# Antibody Fv design against a DUF3024 domain-containing protein from Alcaligenaceae

Target sequence: MAFSELELARVHRTMASYIARRRPRPEIREQLDIGYSVEGQSVIIHEDRQLYDGSRLLEPIAKATWVKTQKVWKVFWMRADLRWHSYEPLAKTSTLDKVLAGLDADPYGCFWG

Starting Fv, with heavy (HC) and light (LC) chains each numbered sequentially: VH: EVQLQQSGAELVKPGASVKLSCTASGFTFRLYSMHWVKQRPEQGLEWIGRIFPGNGETKYDPKFQGKATITADTSSNSAYLQLSSLTSEDTAVYYCSRRDYGPELAYWGQGTLVTVSA VL: DIQMTQSPSSLSASLGGKVTITCKASQDIEGFLAWYQHKPGKGPRLLIHYASELQPGIPSRFSGSGSGRDYSFSISNLEPEDIATYYCLQVISPYTFGGGTKLEIK

The two are predicted to dock like this:
Amino acid sequence: MAFSELELARVHRTMASYIARRRPRPEIREQLDIGYSVEGQSVIIHEDRQLYDGSRLLEPIAKATWVKTQKVWKVFWMRADLRWHSYEPLAKTSTLDKVLAGLDADPYGCFWG
Amino acid sequence: EVQLQQSGAELVKPGASVKLSCTASGFTFRLYSMHWVKQRPEQGLEWIGRIFPGNGETKYDPKFQGKATITADTSSNSAYLQLSSLTSEDTAVYYCSRRDYGPELAYWGQGTLVTVSA
Amino acid sequence: DIQMTQSPSSLSASLGGKVTITCKASQDIEGFLAWYQHKPGKGPRLLIHYASELQPGIPSRFSGSGSGRDYSFSISNLEPEDIATYYCLQVISPYTFGGGTKLEIK
């Protein structure tokens, strides 16, 4: 199951706006940046860090999955066991914008520490 | 700095195949779709298709299905366009491009000229 | 597939003048349209994304507008460097270019 092409364009538009406001300042981005990817009906947000040897490390921070039959987004966070765990404060959220607003608020430090 | 470096010009015979490359630097390759665009002087620009390097999923314009095959290799940060059963209509400049954060094509390679000699 | 009808196919205009190019989509594309400048020997240059949003570093004499199926692109205060072919591109896959507009300065 995957996004339709129009849904994908809308996801890209929403995520472009989010990344633009959440990215660190340009002078920091070589060391630490953020990005996203789309897989099936999920959007995954990554931290993108430079390692000592010059290579890049992508760390998944958050996953938002669109559940078309329920018309909600389900939100997950990556824990120390390197597995996705349901994020109960945003467990069923109606829009991607609300998901992203909740990630920015991050009241429990699950996504941004 | 985002850079897309394309392979050199190709002179090929009708009926043959050719494989063009596009090597990316300055960004995390697996996060951005890579696109291919055909340019003929009198026909303008045509979108061929795209690939998501992270999972290998492709999408093609129907006109290029069977003609074009797009692949990517995340270990070399490279995308490829293979063109099969070449004819004179395949003579063109081929561009690789990376999407912006949104769906628009913001970064472009220098183009590769393919000439199919009759 | 979404068809893009771009007009005119060619234009001739004076330095300092203004030109307008239009693109019409076969269906509502919700502003998912970009405008490109293309010069021989170089890759296309993205000028405007999402119908009206100017790319960083692009002079404000370039502008775009429109919604639904109907989109316009204008260049004011024309300069010699503006000699190029201009394309719209709708960005709901499969992506579709307009037919292009060759701009000459007389």
């Amino acid at each position: 199951m995957a996004f339709s092409e129009l849904e994908l364009a809308r996801v890209h538009r929403t995520m472009a706006s989010y990344i633009a406001r959440r990215r660190p300042r340009p002078e920091i981005r070589e060391q630490l940046d953020i990005g996203y990817s789309v897989e099936g009906q999920s959007v995954i947000i990554h931290e993108d860090r430079q390692l000592y040897d010059g290579s890049r490390l992508l760390e998944p921070i958050a996953k938002a999955t669109w559940v078309k039959t329920q018309k909600v987004w389900k939100v997950f966070w990556m824990r120390a066991d390197l597995r996705w765990h349901s994020y109960e404060p945003l467990a069923k959220t109606s829009t991607l914008d609300k998901v992203l607003a909740g990630l920015d608020a991050d009241p429990y430090g699950c996504f941004w520490g | 700095e985002v850079q897309l470096q394309q392979s050199g010009a190709e002179l090929v015979k009708p009926g043959a195949s050719v494989k063009l490359s596009c090597t990316a630097s300055g960004f995390t390759f697996r996060l951005y779709s890579m696109h291919w665009v055909k340019q003929r002087p009198e026909q303008g620009l045509e979108w061929i298709g795209r690939i998501f390097p992270g999972n290998g999923e492709t999408k093609y314009d129907p006109k290029f299905q069977g003609k074009a095959t797009i692949t990517a290799d995340t270990s070399s940060n490279s995308a490829y366009l293979q063109l099969s059963s070449l004819t004179s209509e395949d003579t063109a400049v081929y561009y690789c491009s990376r999407r912006d954060y949104g769906p628009e094509l913001a970064y472009w390679g220098q183009g590769t000229l393919v000439t199919v000699s009759a | 597939d979404i068809q893009m009808t771009q007009s005119p196919s060619s234009l001739s205009a004076s330095l300092g003048g203004k030109v307008t190019i239009t693109c019409k989509a076969s269906q509502d594309i919700e502003g998912f349209l970009a405008w490109y400048q293309h010069k021989p020997g170089k890759g296309p240059r993205l000028l405007i994304h999402y119908a009206s949003e100017l790319q960083p570093g692009i002079p404000s004499r370039f502008s775009g507008s429109g919604s639904g199926r109907d989109y316009s692109f204008s260049i004011s205060n024309l300069e010699p460097e503006d000699i190029a072919t201009y394309y719209c591109l709708q960005v709901i896959s499969p992506y579709t270019f307009g037919g292009g507009t060759k701009l000459e300065i007389k």

The structures and effects described here are all model predictions, and none has been checked by experiment.

## The light-chain loops and CDR-H3

The first variant combines LC G31D and LC S93V, and predicted binding is improved. LC V93 still rests against target E5 but gives up the serine's hydrogen bond, so that bond appears dispensable. LC position 31 makes no lasting contact before or after, while HC L31 picks up target H46. Neither substitution can be credited alone, and both enter the running best.

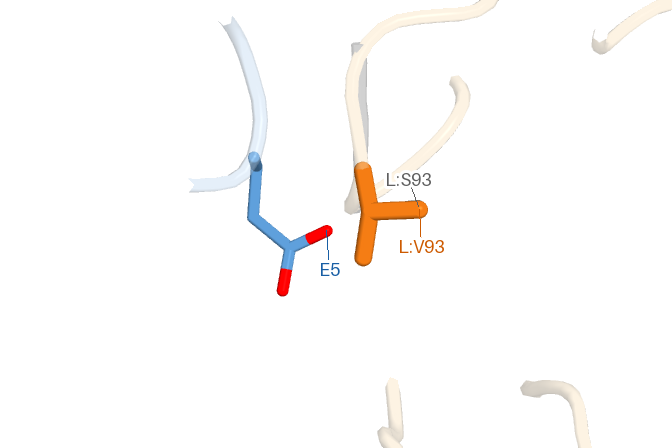
LC S93V beside target E5, with the old side chain gray, the new one orange and the target blue. Here and below, any dashes link polar atoms that lie close in one sampled model; the text follows the consensus of the predictions, so the two can differ.

HC Y101T with HC G102K gives a large predicted loss. In the running best, HC Y101 lies against target A16, I19 and R23 and hydrogen-bonds to R23 and, through the backbone, to Y36. HC G102 just grazes target H12 and A16. The variant cannot be placed reliably, so its contacts offer no explanation.

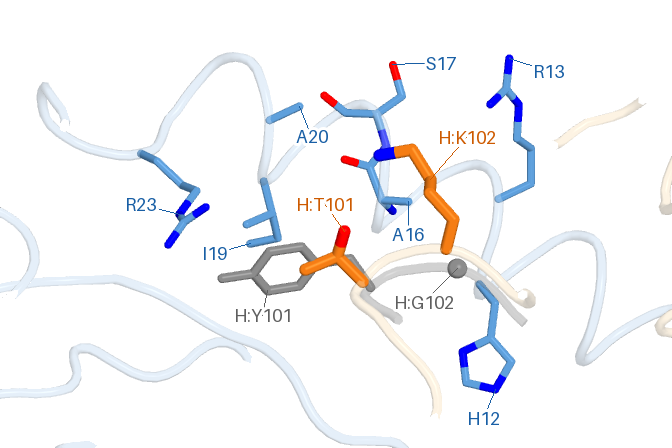
HC Y101T and G102K laid onto the earlier design's pose, near target H12, A16, I19 and R23.

The pair LC Y50F and LC V91I is predicted to weaken binding. LC F50 covers target R13 as the tyrosine does, LC I91 loses the valine's faint touch on target A9, and HC L31 leaves target H46. These small shifts do not reveal which substitution is responsible.

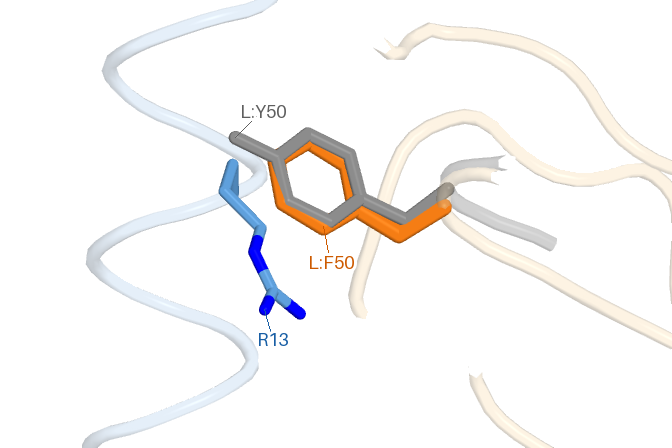
LC Y50F next to target R13.

With HC G102R alone, predicted binding is sharply reduced. The arginine meets target A16, and HC Y101 gains contacts with target I34 and Y36, although HC L31 again loses H46. The added contacts bring no benefit, perhaps because the loop needs glycine's small size or backbone freedom this close to the helix.

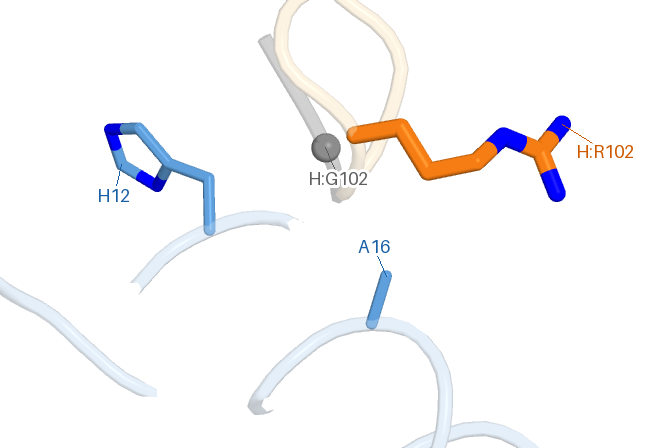
HC G102R with target H12 and A16.

## CDR-H2 and CDR-H3

HC F52N is expected to make a stronger binder and joins the running best. The phenylalanine only brushes target L8 and the asparagine has no stable contact, so the contacts do not explain the gain. A polar residue may simply suit a position where a ring finds so little to cover.

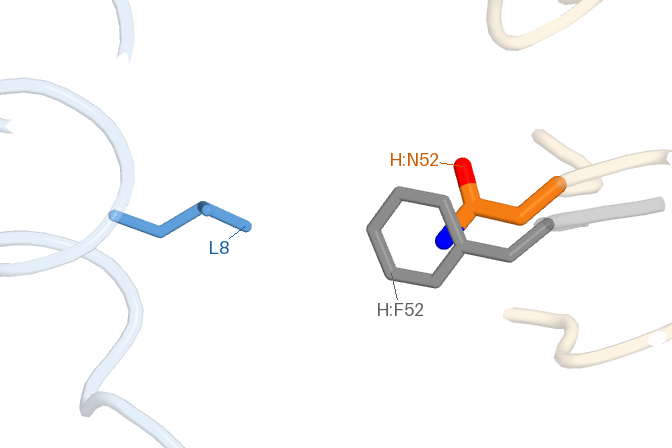
HC F52N near target L8.

HC Y101D brings a predicted gain and is also carried forward. Aspartate keeps the contacts with target A16 and I19 and the backbone hydrogen bond to Y36, while losing both interactions with R23. A smaller side chain may let the loop sit more comfortably where the target's helix meets its strand.

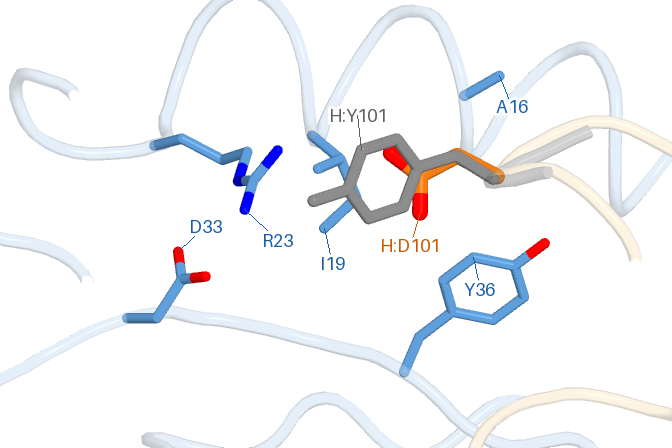
HC Y101D among target A16, I19, R23 and Y36.

## Along the target helix

Predicted binding is reduced when HC L31N is combined with LC F32L. HC position 31 trades target L58 for S37. The LC F32 ring spans target L6, A9, R10 and R13, whereas leucine reaches only A9. Other contacts also lapse: HC R30 with L58, HC D101 with I19 and LC E30 with L6. Both substitutions shed hydrophobic packing, so either could contribute.

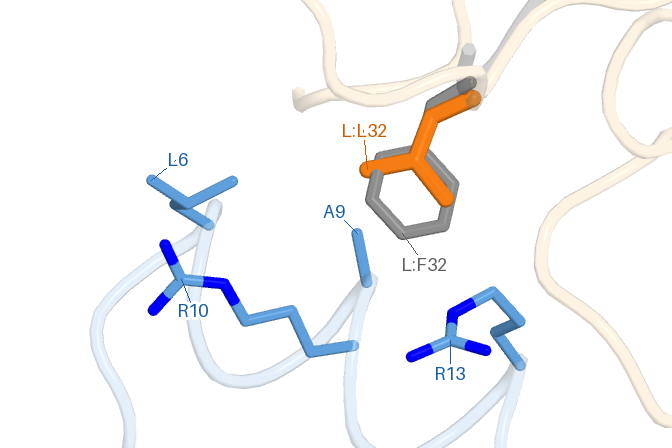
LC F32L facing target L6, A9, R10 and R13.

HC G102S together with LC E53L is predicted to weaken binding greatly. The serine makes only glancing contact with target H12, and HC D101 slips off target I19. Leucine cannot replace the salt bridge from LC E53 to target R13. The lost charge pair and the lost glycine are both plausible causes.

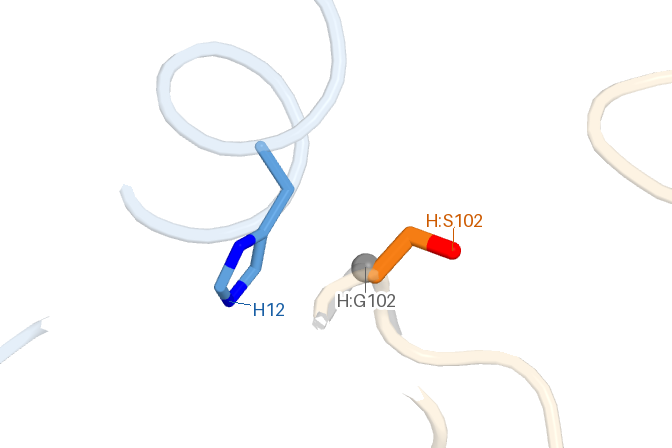
HC G102S near target H12, with the old binder laid onto the new pose.

The single substitution LC I92L produces a large predicted loss. Isoleucine contacts both target E5 and L6, but leucine keeps only L6, and HC D101 again loses target I19. The two side chains match in size and are both hydrophobic, which suggests that isoleucine's branching near the backbone is what fits here.

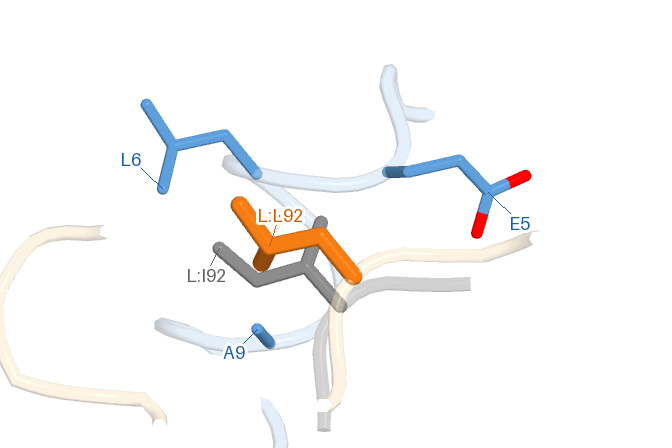
LC I92L beside target E5, L6 and A9.

The LC F32V variant is expected to be a much weaker binder. Valine retains target A9 but lets go of L6, R10 and R13. A flat ring can lie across the helix and against the long arginine side chains, and valine is probably too small to do so.

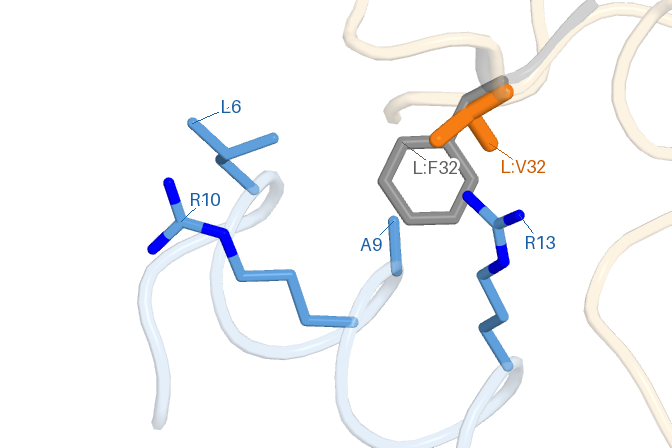
LC F32V with target L6, A9, R10 and R13.

HC D101I leaves predicted binding about unchanged, so the running best keeps aspartate. Isoleucine preserves the contacts with target A16 and I19 and the backbone bond to Y36, and it also reaches R23. That such different residues do equally well suggests that compact size and backbone placement matter more than charge.

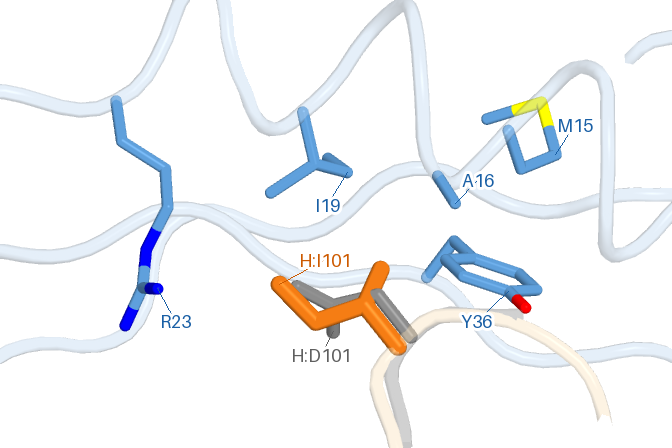
HC D101I among target M15, A16, I19, R23 and Y36.

## The target strands and neighboring helix

Combining HC T28R and HC G102L leads to a large predicted loss. HC T28 hydrogen-bonds to target D48 and leans on L58. Arginine keeps L58 and forms a salt bridge with D48, but brings its positive charge close to target R56. HC L102 presses on target R13 and A16, while HC R99 loses its hydrogen bond to Y36, HC D101 loses I19 and HC R30 loses L58. Charge repulsion and a displaced CDR-H3 could each play a part.

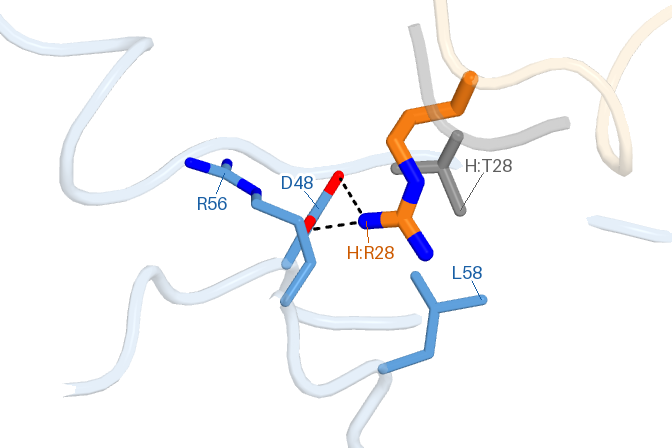
HC T28R next to target D48, R56 and L58.

HC T28H with HC P103D also reduces predicted binding sharply. Histidine maintains the hydrogen bond to target D48 and lies against D48 and L58, and aspartate still meets target H12 as proline does. However, HC R30 comes away from L58 and HC D101 from I19. Removing proline may loosen CDR-H3, but its effect cannot be separated from the histidine's.

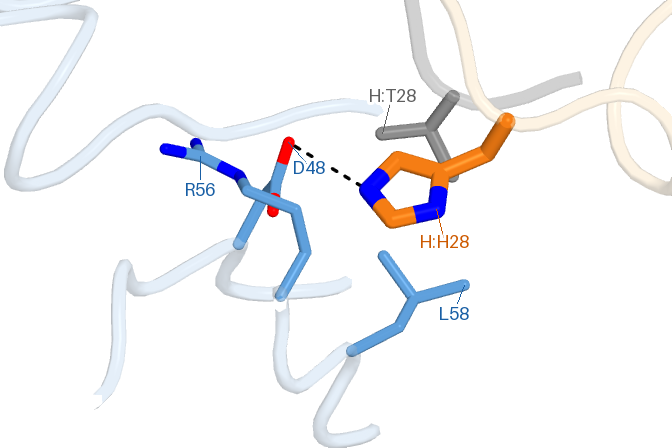
HC T28H with target D48, R56 and L58.

For LC F32I, the result is a predicted loss. Like leucine and valine, isoleucine touches only target A9. The loss is milder than with valine, but none of these aliphatic residues reproduces the ring's reach to target L6, R10 and R13.

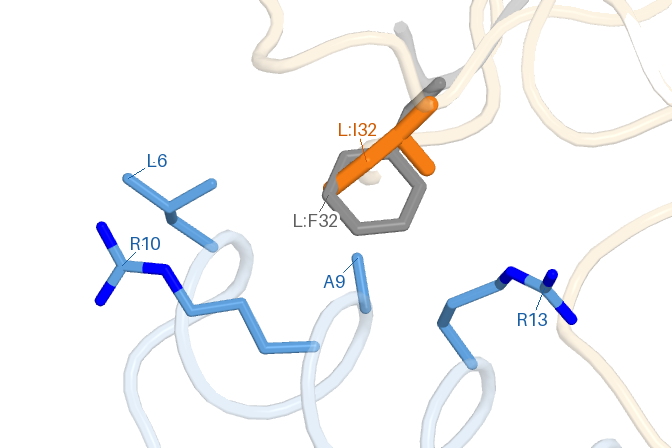
LC F32I facing target L6, A9, R10 and R13.

A variant carrying HC D101Y and LC V93P is expected to be a far weaker binder. Tyrosine regains its packing and hydrogen bond with target R23, proline stays against target E5, and HC P103 loses target H12. Tyrosine has already fared worse than aspartate here, and proline may add to the cost by constraining CDR-L3.

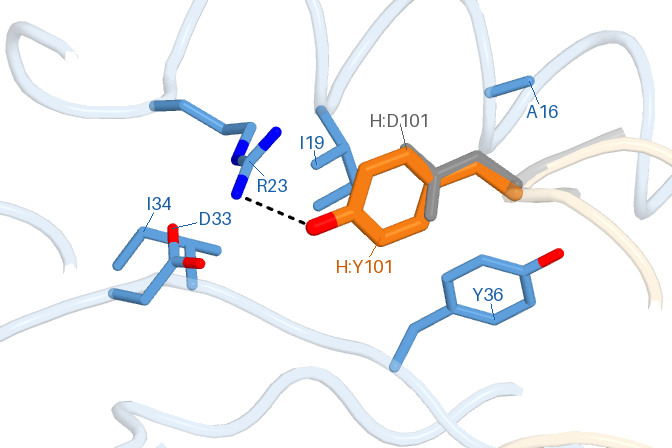
HC D101Y among target A16, I19, R23 and Y36.

## The interface as a whole

The best design carries LC G31D, LC S93V, HC F52N and HC Y101D, and its predicted binding is greatly improved over the start. Its confidently modelled interface includes a hydrogen bond from HC N55 to target E39 that the starting design lacks.

Best design: VH: EVQLQQSGAELVKPGASVKLSCTASGFTFRLYSMHWVKQRPEQGLEWIGRINPGNGETKYDPKFQGKATITADTSSNSAYLQLSSLTSEDTAVYYCSRRDDGPELAYWGQGTLVTVSA VL: DIQMTQSPSSLSASLGGKVTITCKASQDIEDFLAWYQHKPGKGPRLLIHYASELQPGIPSRFSGSGSGRDYSFSISNLEPEDIATYYCLQVIVPYTFGGGTKLEIK

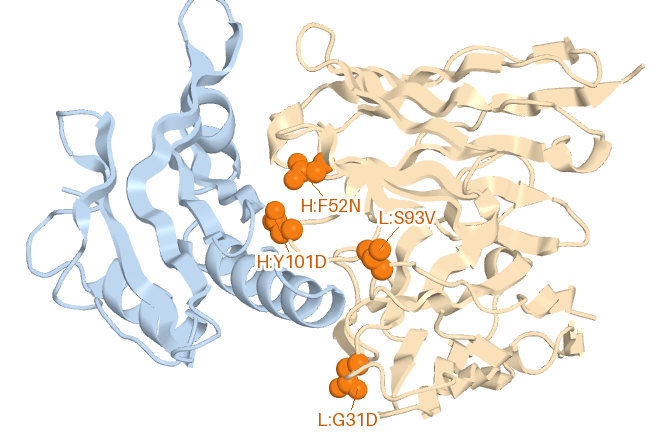
The whole final complex, with the target pale blue, the binder pale orange and side chains that differ from the start as orange spheres.

The predictions favor close shape matching along the target helix, with an aromatic ring at LC 32 across target L6, A9, R10 and R13, and isoleucine at LC 92 against E5 and L6. Salt bridges border this patch, from HC K59 to target E5, LC E30 to R10 and LC E53 to R13, though none is tested alone.

In CDR-H3, they favor aspartate or isoleucine at HC 101, contacting target A16 and I19 with a backbone bond to Y36, followed by glycine at HC 102. HC R99 and P103 hold target H12. On the strands, the best design retains HC T28, R30 and L31 around target L58, and away from the main contacts asparagine is preferred to phenylalanine at HC 52.

The predictions argue against aliphatic residues at LC 32, leucine at LC 92 and tyrosine at HC 101. They also discourage replacing HC G102, since every variant that does so shows a large predicted loss, although only arginine is tested alone.